Q: What surface of the target does this nanobody cover?

A: It covers a stretch of strands and adjoining loops on a cupin domain protein from Planctomycetota, where charged side chains lie beside hydrophobic ones. All structures and binding outcomes here are computed, not measured.

Q: The target sequence is: MGEFNLKDFVSFSENDAVLTDLCDSEKVRVNLLCMEEGQTALENTNDQKVVVIVNTGNGYVVTGEGEQGVEEGTLIIFESGEARSLKAKTKLTALVTTILKG

The starting nanobody is: EVQLVESGGGVVQPGRSLRLSCAASGFPFRHYSMHWVRQAPGKGLEWIGNIMVGGLTEYNPSLKSLVTISRDDSTNTLYLQMNSLRAEDTAIYYCARRKPYGGGRDFSLFYWGKGTLVTVSS

Predicted starting complex, target first:
């Protein structure tokens, strides 16, 4: 059993969004995503099913259908093949779960 | 930028134990799961296992009883302990870190070390 307090793993970088590997198994990857204001993430994940829950902060999800605001507690489900990115409006943390094809 | 340097390989006799090290630099080591992979002569890559943030490990079921992976985040070092070595364990052993996105056992999605050769021979 793995147990994490997310606040213990929060880390930011001025260069790029930070992804911390909380779980890295054959079928599931779980990351804590930490973004400074203005950073983007997830644009290289279009071929995977990805579930995101915003832990703190505000931002936007950008898809082929446009931009949608997200905030603390927002859950987003991206299906494989859907274009996506996440842009931080404020400092933002999120839990990112990637469902891997077996 | 990402650099992984394995050490500790060499010639050992069957039945002996060996501990490999991997020095990591160019990234915040404590934030990443780290992997060991090996390649025997004329064979494909074989995933050995990983160690995740917080110390949780996962192993290839066929190797689980033979290996132990550990890490030291204060020195940015990954370890592989191998026990009861056999001639079939002869391989180049690689330290690896997964690229930021993706997952699974797709080896094209890893940054690789240079490898360290382990030869198990009488």
């Amino acid at each position: 059993m793995g147990e994490f307090n997310l606040k213990d793993f929060v880390s930011f970088s001025e260069n790029d969004a930070v992804l911390t590997d909380l779980c890295d198994s054959e079928k599931v990857r779980v990351n804590l995503l930490c973004m400074e204001e203005g950073q983007t993430a997830l644009e290289n994940t279009n071929d995977q099913k990805v579930v995101v829950i915003v832990n703190t902060g505000n931002g936007y999800v950008v898809t082929g259908e446009g931009e949608q605001g997200v905030e603390e507690g927002t859950l987003i489900i991206f299906e494989s093949g859907e274009a996506r990115s996440l842009k931080a409006k404020t400092k933002l943390t999120a839990l990112v779960t990637t469902i891997l094809k077996g | 930028e990402v650099q992984l340097v394995e050490s500790g390989g060499g010639v050992v006799q069957p039945g002996r134990s060996l501990r490999l090290s991997c020095a990591a630099s160019g990234f915040p080591f404590r934030h990443y799961s780290m992997h060991w992979v090996r390649q025997a002569p004329g064979k494909g890559l074989e995933w050995i296992g990983n160690i995740m943030v917080g110390g949780l490990t996962e192993y290839n079921p066929s190797l689980k009883s033979l290996v132990t992976i550990s890490r030291d985040d204060s020195t940015n070092t990954l370890y592989l302990q191998m026990n009861s070595l056999r001639a079939e364990d002869t391989a180049i052993y690689y330290c690896a870190r997964r690229k930021p996105y993706g997952g699974g056992r797709d080896f094209s999605l890893f940054y690789w070390g240079k490898g360290t050769l382990v030869t198990v021979s009488s």

Numbering is sequential along each chain, not by an antibody scheme. What does the binder variant p.Asn50Glu + p.Gly103Ala do?

A: Asn50 in CDR2 hydrogen-bonds to the backbone of target Asp24, and Gly103 in CDR3 grazes target Arg29 and Leu100. Computed binding goes down, so the starting design remains the incumbent. No reliable pose emerges, but glutamate may be repelled by Asp24.

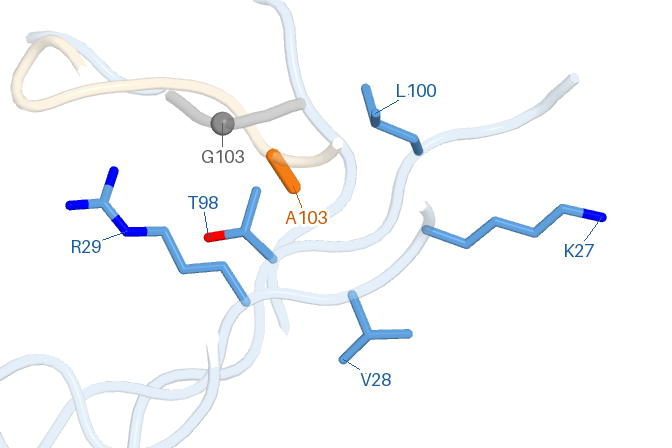
The p.Gly103Ala site near target Arg29 and Leu100, with the old side chain gray, the new one orange and target residues blue. Throughout, dashed lines are the polar contacts of just the one model drawn; only those that persist from model to model count as bonds in the text.

Q: What about p.Tyr32Arg + p.Ser33Phe?

A: In CDR1, Tyr32 brushes target Leu19 and Asp21, while Ser33 rests against target Asp21 and Asp24, its backbone bonding to Asp21. Predicted affinity decreases sharply. The pose is uncertain, though phenylalanine plausibly crowds the two aspartates.

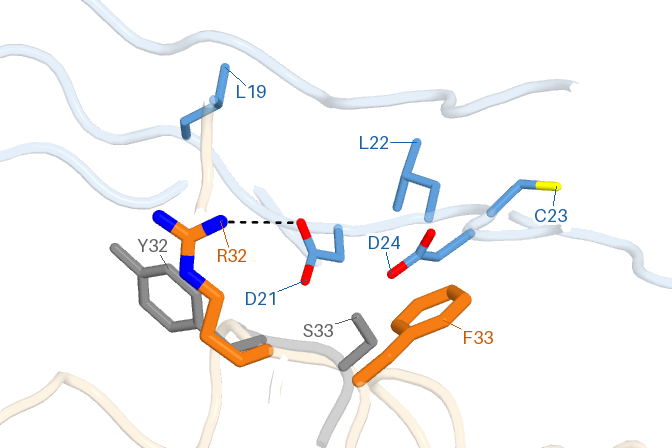
Substitutions p.Tyr32Arg + p.Ser33Phe with target Leu19, Asp21 and Asp24.

Q: And p.Ser33Leu + p.Arg98Leu?

A: Ser33 shares target Asp24 with CDR3's Arg98, which forms a salt bridge to it and lies against target Arg29. The predicted loss is large, with no dependable structure. Two leucines may leave the aspartate short of polar partners.

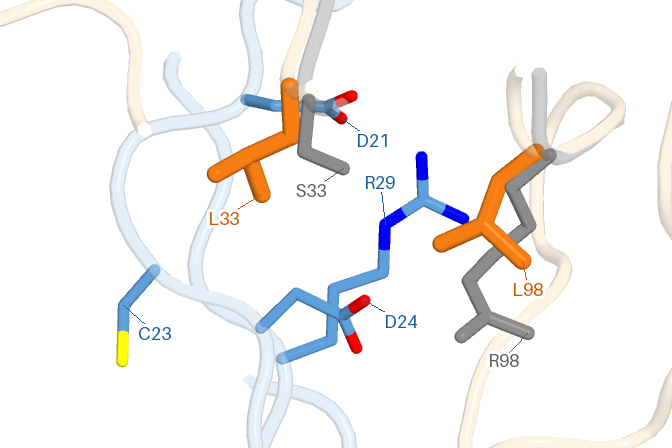
Substitutions p.Ser33Leu + p.Arg98Leu with target Asp21, Asp24 and Arg29.

Q: How does p.His31Lys + p.Tyr101Met fare?

A: His31 in CDR1 hydrogen-bonds to target Thr20 and pairs backbones with target Asp21. Tyr101 in CDR3 nestles among target Leu19, Leu42, Asn44 and Thr45, bonding to Leu42's backbone. Computed binding goes down. Flexible chains may replace the rings poorly, but no trustworthy pose confirms this.

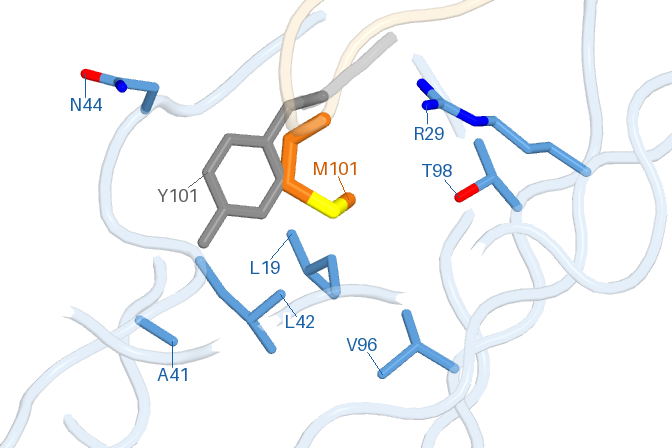
The p.Tyr101Met site with target Leu19, Leu42 and Asn44.

Q: What follows from p.His31Thr + p.Gly104Val?

A: His31 leans on target Thr20, and Gly104 in CDR3 skims target Ser25, Glu26 and Leu100. Predicted affinity decreases. The binding mode is unresolved; valine might restrict a turn that needs glycine.

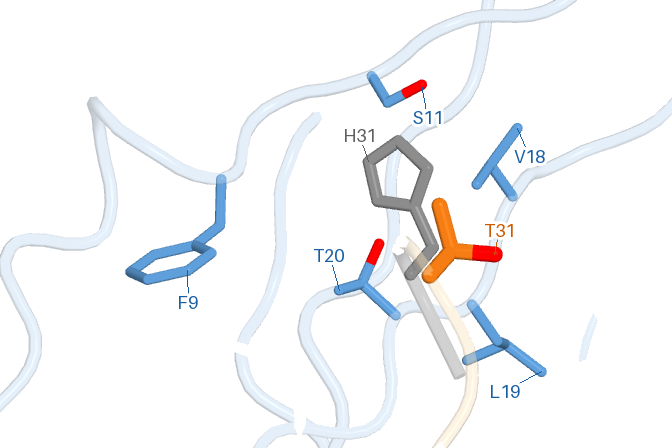
The p.His31Thr site with target Phe9 and Thr20.

Q: And p.Ser33Asn + p.Asn50Lys?

A: Both original residues contact target Asp24. Computed binding goes down steeply, and the starting design still stands. Lysine looks complementary to an acidic patch, so fit may matter more than charge, although the geometry is unsettled.

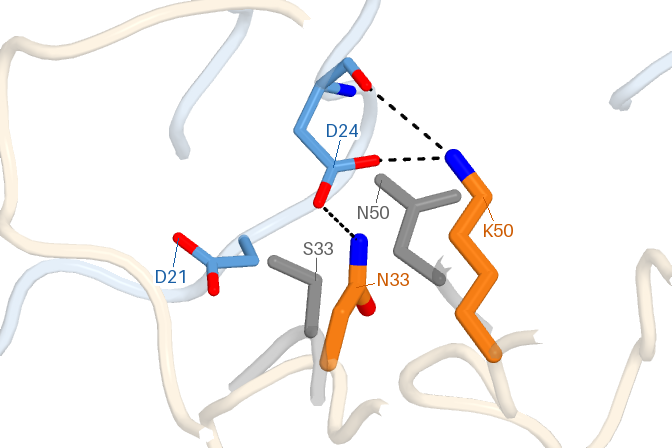
Substitutions p.Ser33Asn + p.Asn50Lys with target Asp21 and Asp24.

Q: What does p.His31Arg + p.Val53Ile do?

A: His31 bonds to target Thr20 and Asp21, and Val53 in CDR2 touches both, plus target Phe9. Predicted affinity increases, making this variant the incumbent. Arg31 keeps the histidine's bonds and adds one to Phe9's backbone, while Ile53 meets target Phe4, Phe9, Asp21 and Leu22. Longer reach and extra hydrophobic surface could each help.

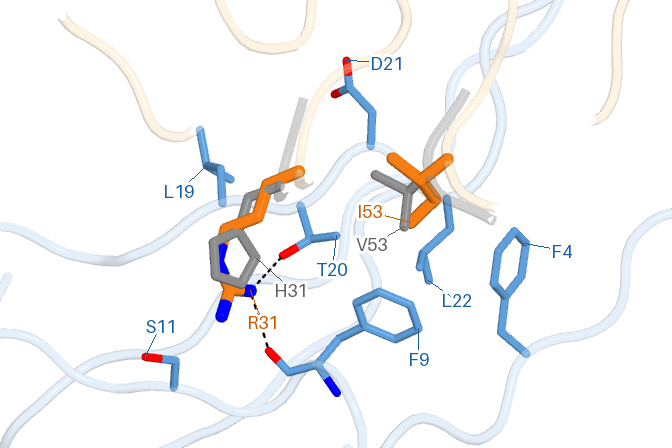
Substitutions p.His31Arg + p.Val53Ile with target Phe4, Phe9, Thr20 and Leu22.

Q: From there, what about p.Ser33Gly + p.Gly103Pro?

A: Ser33 engages target Asp21 and Asp24, whereas Gly103 only just reaches target Leu100. There is a large predicted loss and no credible pose. Removing the hydroxyl or stiffening CDR3 could be responsible.

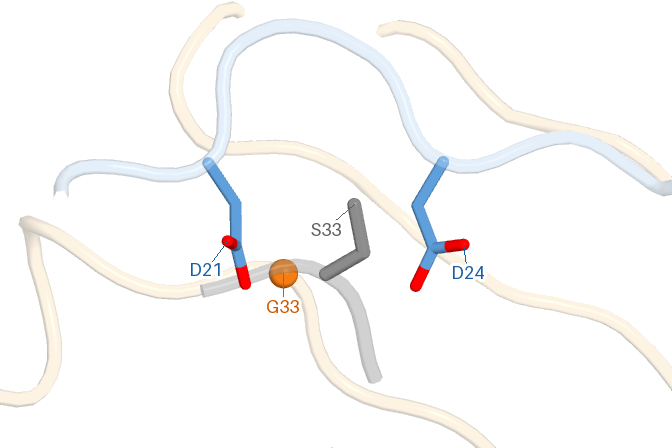
The p.Ser33Gly site with target Asp21 and Asp24.

Q: And p.Arg98Pro alone?

A: Arg98 still salt-bridges target Asp24 and presses against target Arg29. Computed binding goes up, and the proline is carried forward. It touches Arg29 but gives up the salt bridge, while binder Ser33 and Asn50 gain hydrogen bonds to Asp24. Those bonds probably compensate, and removing a positive charge beside Arg29 may help too.

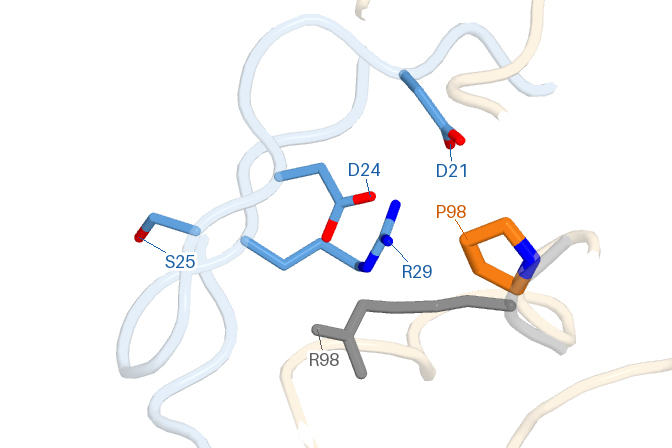
The p.Arg98Pro site with target Asp24 and Arg29.

Q: What happens with p.Tyr32Lys + p.Gly102Leu?

A: Tyr32 makes only glancing contact with target Leu19 and Asp21, and the backbone of CDR3's Gly102 bonds to target Arg29. The pair brings a predicted gain and joins the incumbent. Lys32 hydrogen-bonds to Leu19's backbone; Leu102 retains the Arg29 bond and rests on target Gln48. Binder Pro100 and Tyr101 also gain backbone bonds to target Asn44 and Thr98, respectively. The loops seem better seated, though neither substitution can be credited alone.

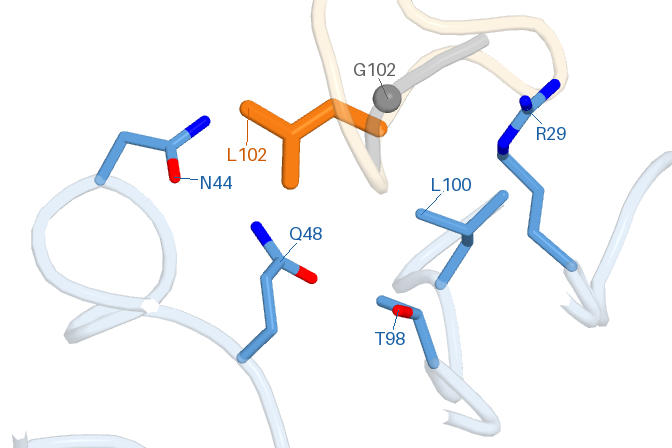
The p.Gly102Leu site with target Arg29 and Gln48.

Q: How about p.Ile53Lys + p.Tyr101Leu?

A: Ile53 covers target Phe4 and Phe9, and Tyr101 contacts target Leu19, Leu42, Asn44, Thr45 and Val96. Predicted affinity decreases greatly. Lys53 loses Phe4, and Leu101 trades Asn44 for target Asn31. A charge against aromatic rings is probably costly, and leucine may fill the tyrosine's space less well.

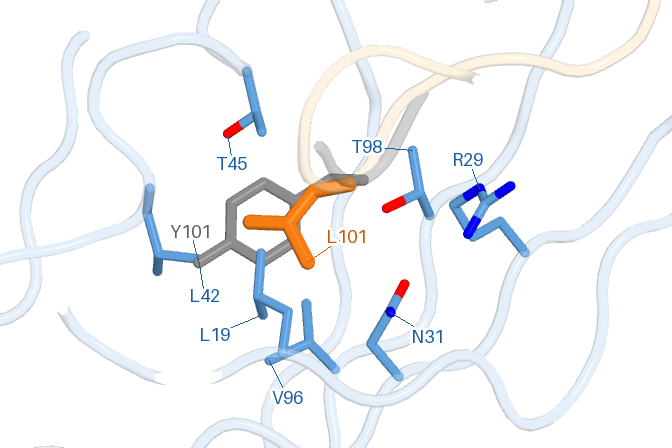
The p.Tyr101Leu site with target Leu19, Asn31, Leu42 and Val96.

Q: What comes of p.Leu102Gly + p.Gly104Ser?

A: Leu102 contacts target Arg29 and Gln48, while Gly104 lightly meets target Ser25, Glu26 and Leu100. Computed binding goes far down. Ser104 bonds to target Asp24 and the Ser25 backbone, but the Gln48 contact disappears, as do hydrogen bonds from binder Lys32 to target Leu19 and binder Ser33 to target Asp21. The new bonds apparently cannot repay these losses.

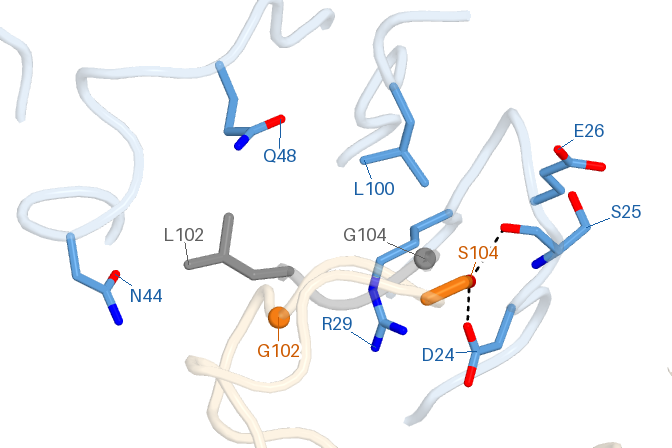
Substitutions p.Leu102Gly + p.Gly104Ser with target Asp24, Ser25 and Gln48.

Q: And p.Leu102Ala + p.Gly103Val?

A: Leu102 supplies that Gln48 contact, and Gly103 scarcely meets target Leu100. The result is a predicted loss. Val103 lies against target Lys27, Val28, Arg29, Thr98 and Leu100, yet Ala102 misses Gln48, and binder Asn50 and Pro100 each lose a hydrogen bond. The added bulk may shift the binder away from better contacts.

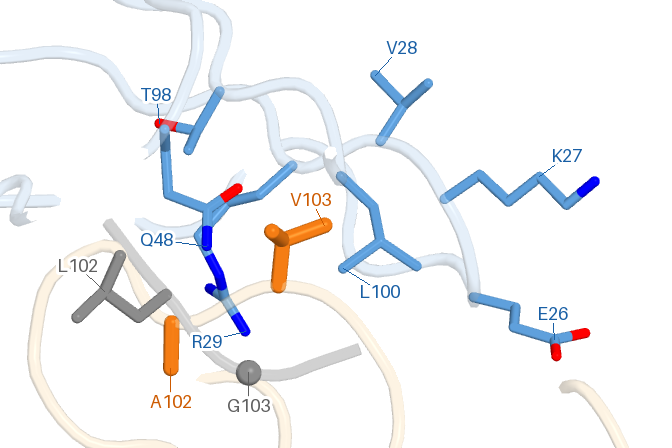
Substitutions p.Leu102Ala + p.Gly103Val with target Arg29, Gln48 and Leu100.

Q: What does p.Gly104Lys do by itself?

A: Gly104 sits at the fringe of target Ser25, Glu26 and Leu100. Predicted affinity decreases markedly, leaving no reliable pose. Despite the nearby glutamate, this position seems to need glycine's small size or backbone freedom.

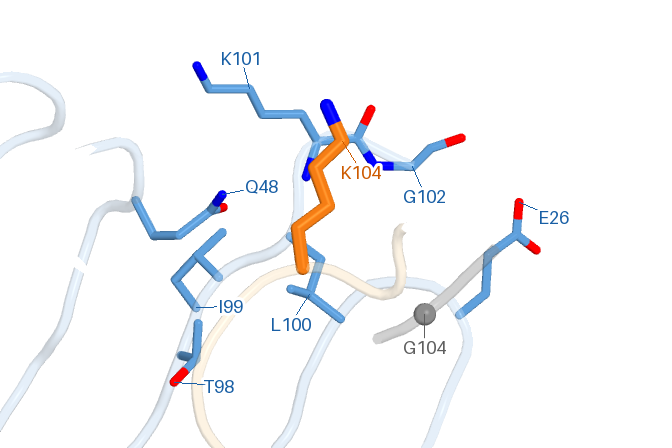
The p.Gly104Lys variant laid onto the incumbent's pose, with target Glu26, Gln48 and Leu100.

Q: And p.Pro100Thr?

A: The backbone of Pro100, in CDR3, bonds to target Asn44. A large predicted loss follows. Thr100's backbone bonds to target Arg29 instead, and binder Ser33 and Asn50 lose hydrogen bonds to target Asp21 and Asp24, respectively. Proline likely holds a loop shape that supports the wider interface.

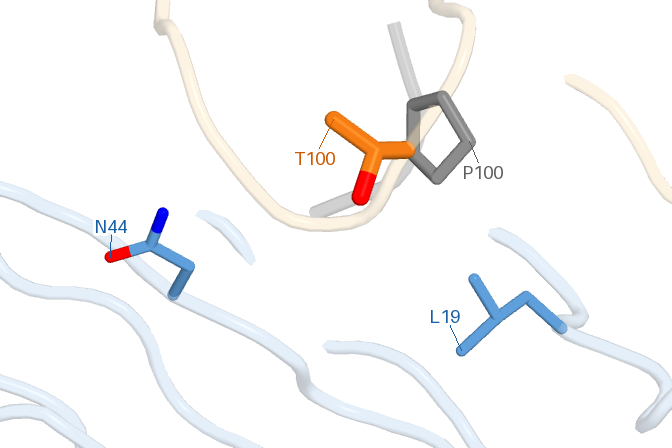
The p.Pro100Thr site with target Leu19 and Asn44.

Q: What about p.Arg31Gly + p.Ser33Asn?

A: Arg31 contacts target Phe9, Val18, Thr20 and Asp21, and Ser33 hydrogen-bonds to target Asp21 and Asp24. Computed binding goes down substantially. Gly31 keeps only the backbone pairing with Asp21, and Asn33 touches both aspartates without serine's side-chain bonds. Either deficit could weaken the hold of CDR1.

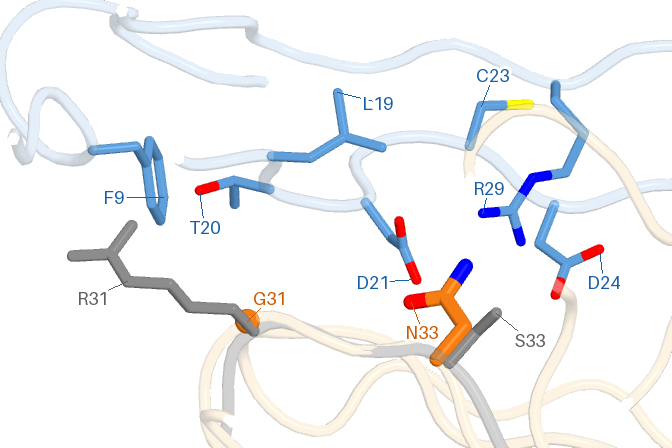
Substitutions p.Arg31Gly + p.Ser33Asn with target Phe9, Thr20, Asp21 and Asp24.

Q: Which design is best overall?

A: It is the incumbent carrying p.His31Arg + p.Tyr32Lys + p.Val53Ile + p.Arg98Pro + p.Gly102Leu, with a confidently modelled interface and predicted affinity far above the start.

Its sequence is: EVQLVESGGGVVQPGRSLRLSCAASGFPFRRKSMHWVRQAPGKGLEWIGNIMIGGLTEYNPSLKSLVTISRDDSTNTLYLQMNSLRAEDTAIYYCARPKPYLGGRDFSLFYWGKGTLVTVSS

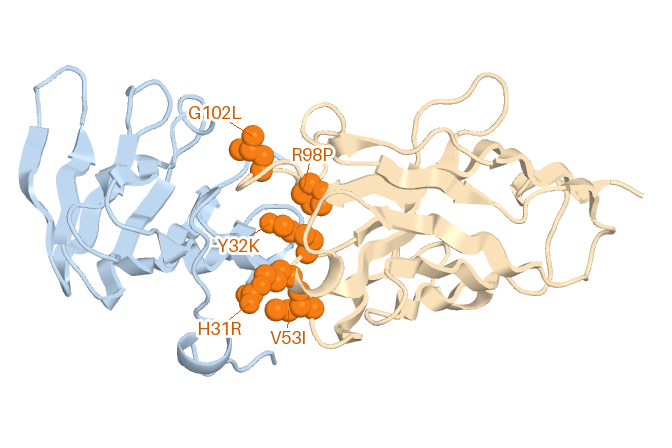
The whole final complex, target pale blue and binder pale orange, with side chains that differ from the start as orange spheres.

Q: So what does this target want from a binder?

A: The predictions favor compact hydrogen-bond donors at the target's acidic patch: binder Ser33, His35 and Asn50 all bond to Asp24, and Ser33 also serves Asp21. A salt bridge from binder position 98 is dispensable. Nearby, they favor long side chains that reach the target's backbone, Arg31 and Lys32, and hydrophobic Ile53 against target Phe4 and Phe9, although each arrives with a partner substitution.

In CDR3, they favor proline at 98 and 100, each supported by a single substitution, along with aromatic Tyr101 among target Leu19, Leu42 and Val96, and a leucine at 102 to reach target Gln48.

They disfavor replacing binder Ser33, putting charge at 50 or 53, shrinking 101 or 102, and adding side chains at Gly103 or Gly104. Of those cautions, only lysine at 104 is isolated; the rest come from paired substitutions. Extra contacts alone do not ensure a predicted gain when existing hydrogen bonds are lost along the way.